The target was a SusE outer membrane protein domain-containing protein from Flavobacteriia.

Target sequence: MSKYNYTLFLLLFLIISCQEIINEENISNDTIQLLAPTNDAILATKQKISFNWEFLSGATNYQLQIATPNFAAANQIVLDTLIGGNDFAVDSLAAKSYEWRVKGFNSAFETAYTSNAFSVE

Starting nanobody, numbered sequentially along its chain: QVQLQESGGGLVQAGGSLRLSCAASGSIVRFTTMGWYRQAPGKEREFVAGITRDGFTGYADSVKGRFTISRDNAKNTVYLQMNSLKPEDTAVYYCAVGPSVLILGNLDPYEGYNYWGQGTQVTVSS

Modelled complex:
Amino acid sequence: MSKYNYTLFLLLFLIISCQEIINEENISNDTIQLLAPTNDAILATKQKISFNWEFLSGATNYQLQIATPNFAAANQIVLDTLIGGNDFAVDSLAAKSYEWRVKGFNSAFETAYTSNAFSVE
Amino acid sequence: QVQLQESGGGLVQAGGSLRLSCAASGSIVRFTTMGWYRQAPGKEREFVAGITRDGFTGYADSVKGRFTISRDNAKNTVYLQMNSLKPEDTAVYYCAVGPSVLILGNLDPYEGYNYWGQGTQVTVSS
């Protein structure tokens, strides 16, 4: 192979490799659809609480957070975790006001958070 | 998959300051909690400080008011500003990254940290 053919072949490999790295679906304008707890839900103490949202095509993981009383006023995050599925459960929460939120993400893109408020009484 | 590199350790007199840095690589890192742990000779590794992607922080009681954790999400880098250093702060400091379950602001390696750096030595002389 001539020197120029070898150089062109190496450059072609680099171009192909870069394109393969960026093959994730752009979900940045998509919205997570929260299912439960619904906004302003009132839940009982001492019961299991399930957090559910709709699967988003193109998301490989989700970030779930819970704050008390809400994220704007929170001094404290109750839960912050990365999840591969579209649900998560906690055994119980103390009687307080809460906000929970989810974003979806993949290796390149992420959604905004979508939030619901709830209380435990 | 995730690589961590600590820097900024060294020898300092009591009352002095050091700033530790930890650069992380990997696409998942920008969503994870980052933290610092330390291990003094003959002791177990202990939590120092942690910071979520969204900037919520937690500190061990022994360092509150003296140490400040911060992060630069664009660079996937976490910092530990250590002021008013004491000889008791002498240890190897380890950077950690992983999905973390925060309950009431405390971070625990068995609850979330999956990746650890090689460590950087901090020595505080009296």

Every structure and outcome described here was computed, and none was measured in an experiment.

## Mutant 1: R53H and D54N

Editing CDR2 with R53H and D54N gave a large predicted loss against the starting design, the first reference. Binder Arg53 had formed a salt bridge with target Glu110, despite lying near the like-charged Lys103. Binder Asp54 had paired with target Arg101 and hydrogen-bonded to target Gln65 and Tyr113. The mutant could not be placed reliably on the target, suggesting that at least one of these charges mattered.

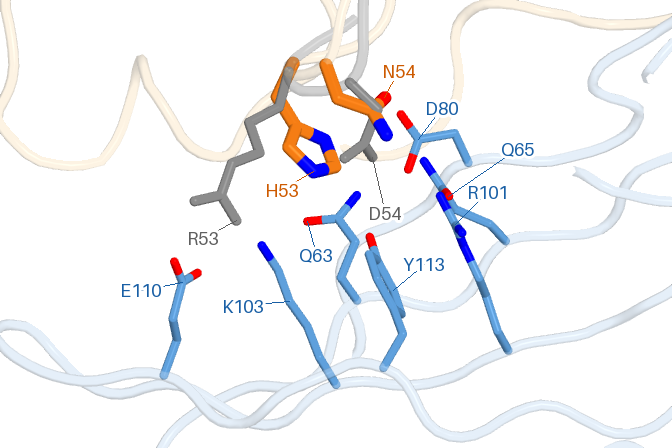
R53H and D54N, with old side chains in gray, new ones in orange, and target residues including Arg101, Lys103 and Glu110 in blue. Dashes in these pictures mark polar contacts in a single prediction; a bond that most other predictions lack is treated as absent in the text.

## Mutant 2: T52N

T52N, also in CDR2, ranked better and became the reference. Binder Thr52 had only grazed target Asp80, whereas Asn52 hydrogen-bonded to it, probably because its amide reaches farther than threonine's hydroxyl. In CDR3, Leu104 also gained packing against target Val78.

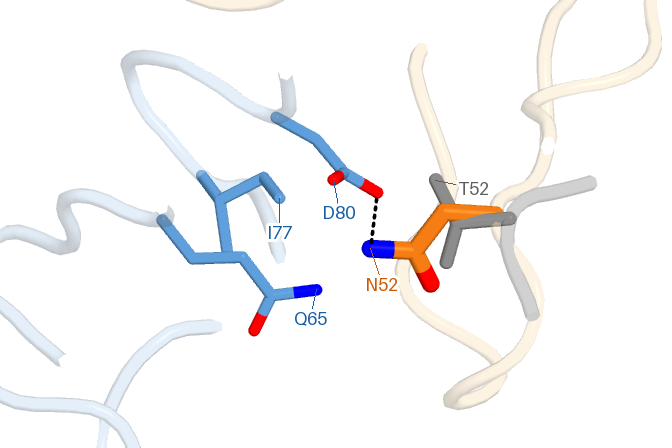
T52N beside target Gln65, Ile77 and Asp80.

## Mutant 3: F31L, R53Y, D54Y and T57D

Together, F31L, R53Y, D54Y and T57D were predicted to impair binding severely. In CDR1, Phe31 had rested against target Leu82, Phe105 and Glu110, with a backbone hydrogen bond to Gln63. Binder Thr57 had merely brushed target Asn75 and Gln76. No dependable complex emerged. Losing the CDR2 salt bridges again was a plausible cause, although the other edits may have contributed.

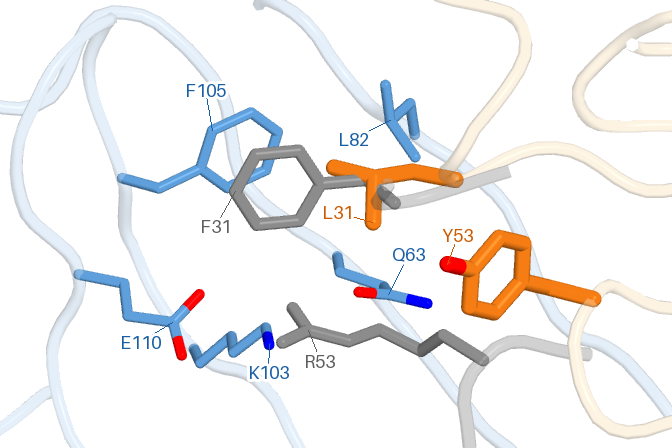
F31L and R53Y with target Gln63, Leu82, Lys103, Phe105 and Glu110.

## Mutant 4: D54W

D54W alone ranked far worse, and its position on the target was uncertain. This isolated binder position 54. Tryptophan cannot replace aspartate's salt bridge to target Arg101, and its bulky ring probably fits poorly beside target Gln65 and Tyr113. Lost charge and added size could both explain the result.

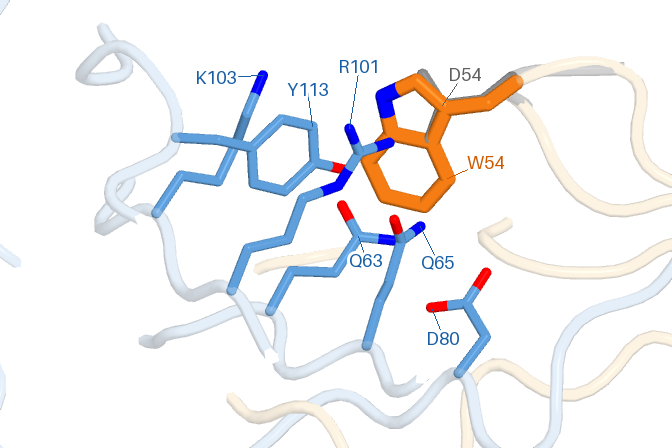
D54W laid onto the reference pose, near target Gln65, Arg101 and Tyr113.

## Mutant 5: G98A and L102Y

With G98A and L102Y in CDR3, predicted affinity increased greatly, and both edits joined the reference. Binder Leu102 had scarcely reached target Val78, while Tyr102 packed against target Leu79. Binder Leu104 lost its packing on Val78. The broad aromatic ring may have covered this hydrophobic patch better. Binder position 98 had no persistent contact before or after, but alanine could have stiffened the loop, so neither edit can take sole credit.

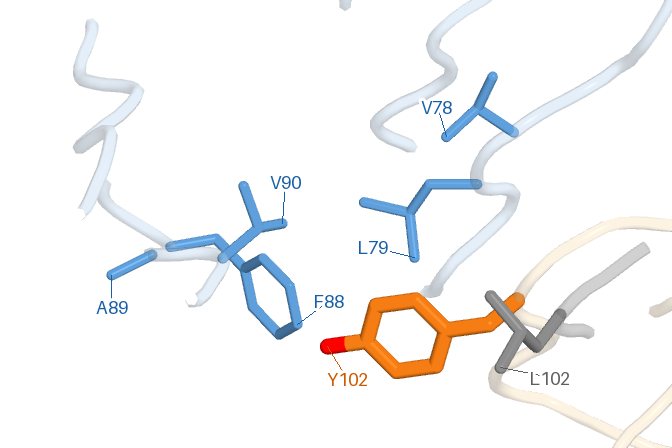
L102Y among target Val78, Leu79, Phe88 and Val90.

## Mutant 6: I103N

The CDR3 edit I103N was predicted to improve binding and was carried forward. Both residues made the same backbone-to-backbone hydrogen bond with target Val78, but neighbouring binder Leu104 gained a backbone hydrogen bond to target Gln76. A polar side chain may have suited the surroundings of Gln76 better, or let the loop settle differently.

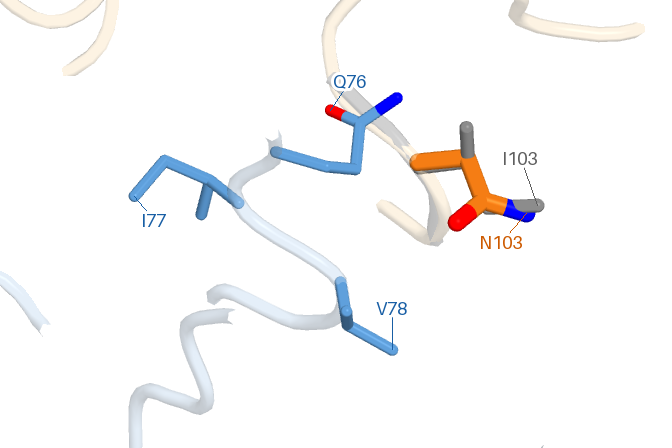
I103N alongside target Gln76, Ile77 and Val78.

## Mutant 7: F31W and S100G

The mutant carrying F31W and S100G ranked worse. Binder Trp31 kept the contacts of Phe31. In CDR3, however, Ser100 had packed against and hydrogen-bonded to target Thr81, and glycine left only glancing contact there. The bond from binder Leu104 to target Gln76 also disappeared. The contacts point toward the missing serine, though a cost from the larger ring cannot be excluded.

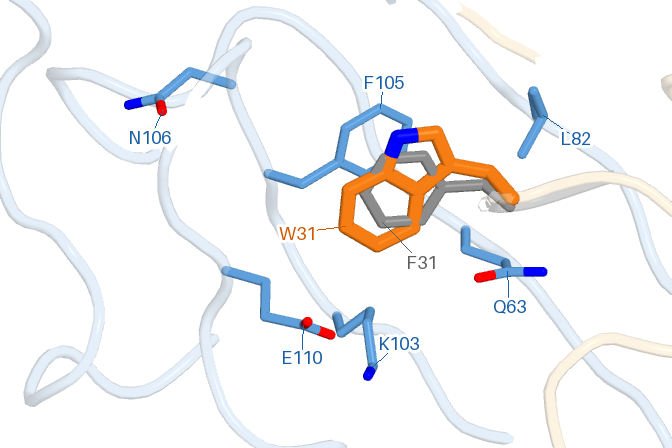
F31W with target Gln63, Leu82, Phe105 and Glu110.

## Mutant 8: T32Y

T32Y in CDR1 left predicted affinity about the same, so the reference stood. Tyrosine packed against target Leu82, which threonine had hardly reached. Around target Gln76, binder Asn103 gained packing while Leu104 lost its hydrogen bond. The added contact brought no clear net benefit.

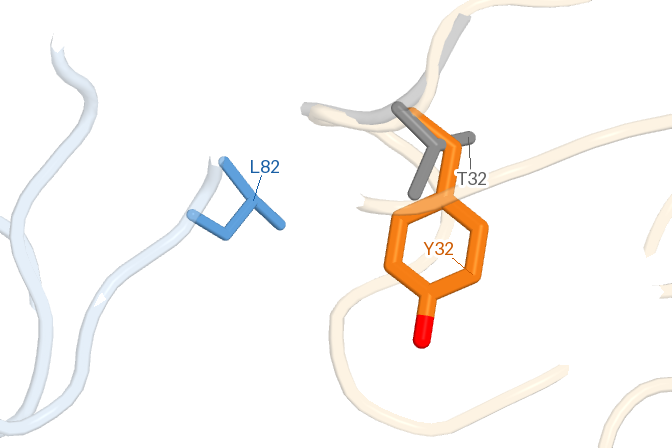
T32Y next to target Leu82.

## Mutant 9: I28F

Another CDR1 edit, I28F, ranked level with the reference and was not kept. Binder Ile28 had lightly touched target Leu82, whereas Phe28 lay against target Asn61 and Phe105. The contacts do not explain why this new packing made so little difference.

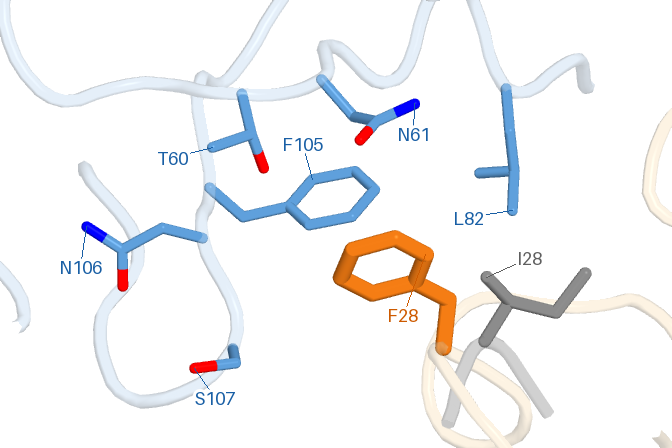
I28F near target Asn61, Leu82 and Phe105.

## Mutant 10: F56T

F56T in CDR2 was predicted to diminish binding sharply. Binder Phe56 had sat on a hydrophobic patch formed by target Phe71, Ala74 and Ile77. With threonine, no convincing bound arrangement was found. Its short, partly polar side chain probably could not cover the surface that the ring had buried.

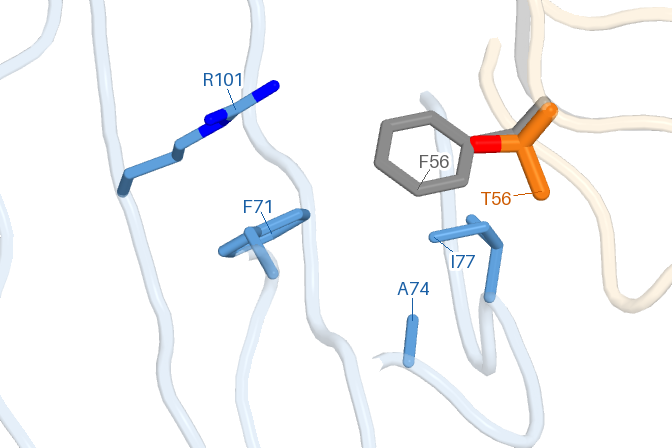
F56T laid onto the reference pose, with target Phe71, Ala74 and Ile77.

## Mutant 11: F31R, R53G, P99A and V101Y

Combining F31R, R53G, P99A and V101Y produced a predicted loss. Binder Gly53 gave up the salt bridge to target Glu110, but Arg31 formed its own, also near target Lys103. In CDR3, Ala99 lost proline's packing on target Leu82 and Tyr101 added packing on target Asp80, while both kept their backbone hydrogen bonds. Binder Ile28 gained contact with target Phe105, and Leu104 lost its bond to target Gln76. The replacement salt bridge may have limited the damage, but the edits cannot be judged separately.

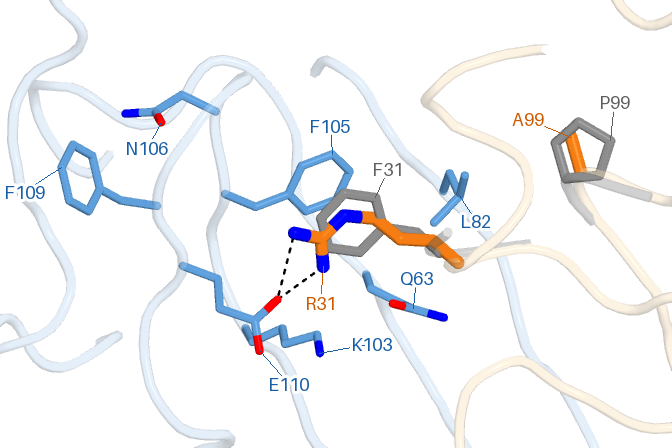
F31R and P99A with target Leu82, Lys103, Phe105 and Glu110.

## Mutant 12: N103D and Y113D

The CDR3 pair N103D and Y113D made no appreciable difference to predicted binding and was not adopted. Binder Asp103 kept the backbone bond to target Val78 and both packed against and hydrogen-bonded to target Gln76, perhaps offsetting the bond that binder Leu104 lost there. The binder's own position 113 made no lasting target contact in either form.

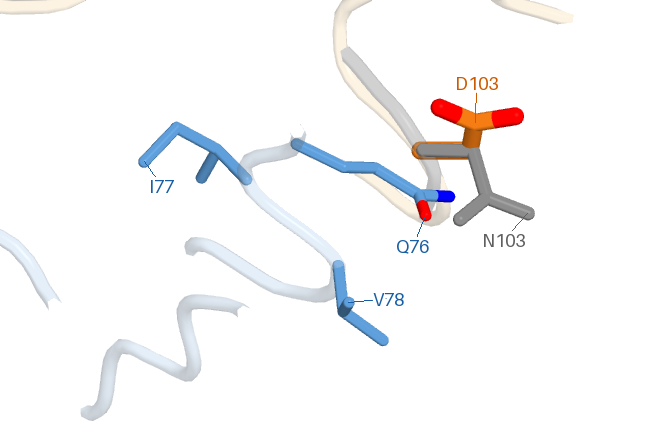
N103D beside target Gln76, Ile77 and Val78.

## Mutant 13: F56Y

F56Y ranked about the same, and the reference kept Phe56. Tyrosine preserved the packing on target Phe71, Ala74 and Ile77 and added a hydrogen bond to the backbone of Phe71. Set beside F56T, this suggests that the ring did the useful work and the hydroxyl was simply tolerated.

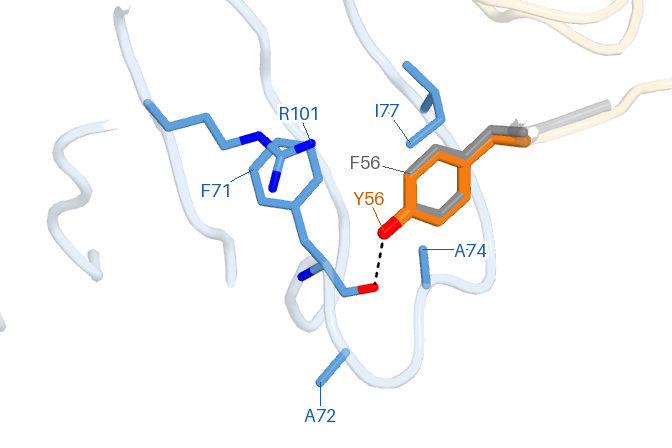
F56Y with target Phe71, Ala74 and Ile77.

## Mutant 14: N103L

With N103L, predicted affinity decreased. Leucine kept the backbone bond to target Val78 and added packing on Gln76 and Val78, while binder Leu104 lost its bond to Gln76. That bond had also vanished in neutral mutants, so it is an incomplete explanation. Since asparagine outranked both isoleucine and leucine, binder position 103 appeared to prefer a small polar side chain.

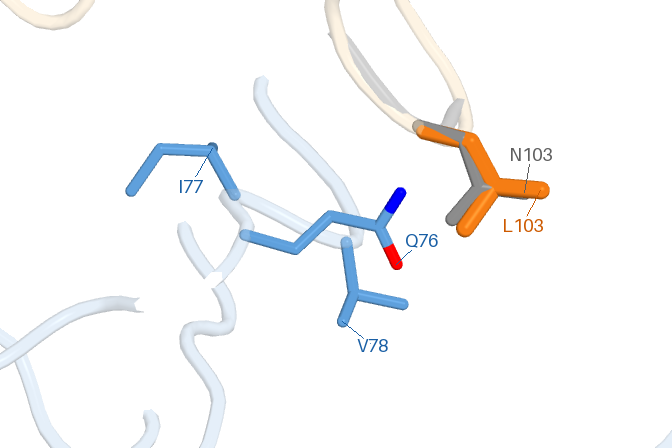
N103L alongside target Gln76, Ile77 and Val78.

## Mutant 15: N52F and Y102L

N52F with Y102L brought a large predicted loss and no trustworthy model of the complex. Phenylalanine could not supply the hydrogen bond from binder Asn52 to target Asp80. Restoring binder Leu102 removed a ring that, in this reference, packed against target Leu79 and Phe88. Both positions had figured in earlier gains, and either edit could have been responsible.

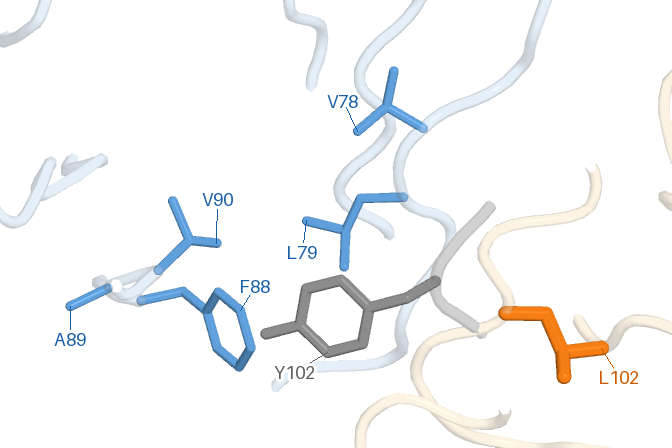
Y102L among target Val78, Leu79, Phe88 and Val90.

## Mutant 16: I28F, T32Y, N106D and Y113D

The combination of I28F, T32Y, N106D and Y113D was predicted to boost binding and became the reference. Binder positions 28 and 32 had only skimmed target Leu82. Now Phe28 lay against target Phe105, Asn106 and Ser107, Tyr32 packed against Leu82, and binder Phe31 gained packing on target Gln63. Binder positions 106 and 113 in CDR3 still made no stable contact.

I28F and T32Y had each been neutral alone. They may have reinforced each other, or the new aspartates may have helped indirectly, but this mutant could not distinguish those possibilities.

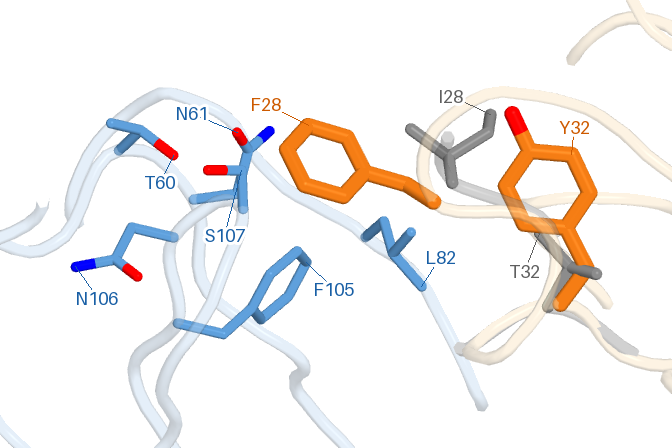
I28F and T32Y with target Leu82, Phe105, Asn106 and Ser107.

## Mutant 17: F28Y, R30H, F56L and N103Y

A mutant with F28Y, R30H, F56L and N103Y ranked far worse. In CDR1, Tyr28 only grazed target Ser107, His30 lost arginine's hydrogen bonds to the backbone of target Asn106 and Ser107, and Phe31 lost its packing on target Gln63. Binder Leu56 touched target Asn75 and Ile77 but no longer Phe71 or Ala74, while binder Tyr103 kept asparagine's contacts. Weakening CDR1 and the hydrophobic patch together probably accounted for the drop.

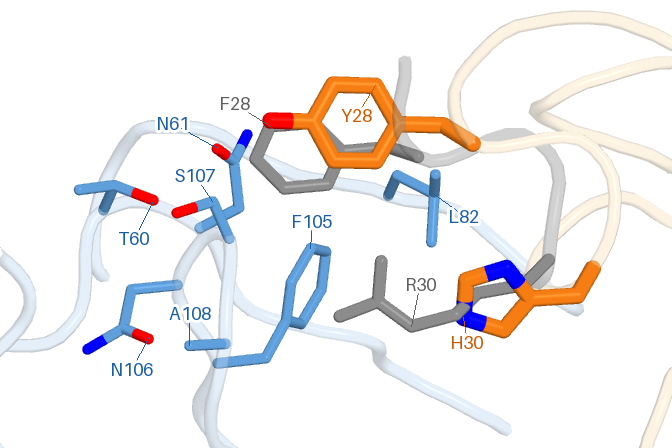
F28Y and R30H near target Phe105, Asn106 and Ser107.

## Mutant 18: F31V, T33D, R53K and D54Y

F31V, T33D, R53K and D54Y were together predicted to impair binding greatly, leaving the binder without a well-defined placement. Lysine preserved the charge at binder position 53, but the Phe31 ring and Asp54 carboxylate were gone. Binder Thr33 had lain just within reach of target Asp80, so an aspartate there may have added repulsion. The result matched every other mutant that replaced Asp54, without isolating that edit.

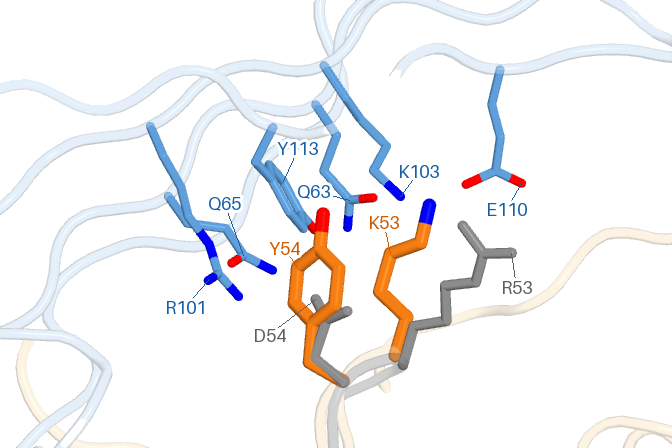
D54Y and R53K laid onto the reference pose, with target Gln65, Arg101, Glu110 and Tyr113.

## The final design

Mutant 16 was the best overall and ranked far better than the start. It carried I28F, T32Y, T52N, G98A, L102Y, I103N, N106D and Y113D.

Final sequence: QVQLQESGGGLVQAGGSLRLSCAASGSFVRFYTMGWYRQAPGKEREFVAGINRDGFTGYADSVKGRFTISRDNAKNTVYLQMNSLKPEDTAVYYCAVAPSVYNLGDLDPYEGDNYWGQGTQVTVSS

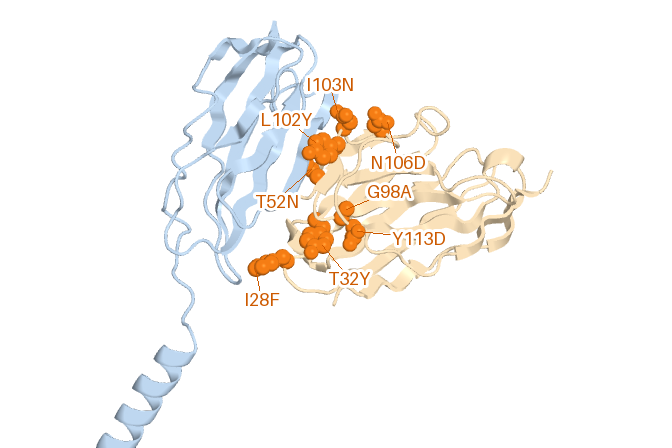
The whole final complex, with the target in pale blue, the binder in pale orange and side chains that differ from the start as orange spheres.

## What the predictions favor

In CDR2, the predictions favor Asp54 facing target Arg101, Gln65 and Tyr113, and an aromatic ring at position 56, either Phe or Tyr, over target Phe71, Ala74 and Ile77. Binder Asn52 supplies a hydrogen bond to target Asp80. Binder Arg53 pairs with target Glu110, although it was never edited alone.

In CDR3, they favor a backbone that hydrogen-bonds along the target strand at Val78, Asp80 and Leu82. The preferred side chains are Pro99 on target Leu82, Ser100 at target Thr81, Tyr102 on target Leu79, and a small polar residue at 103. In CDR1, they favor Phe28, Phe31 and Tyr32 around target Leu82 and Phe105, with Arg30 reaching the backbone of the adjacent target loop. Except at position 103, support for these CDR1 and CDR3 choices comes from combined edits and is less certain.

The predictions argue against replacing binder Asp54, removing the ring at 56, or putting leucine or isoleucine at 103. They also caution against trusting an edit just because it adds contacts, since extra packing or a new hydrogen bond often left predicted binding no better.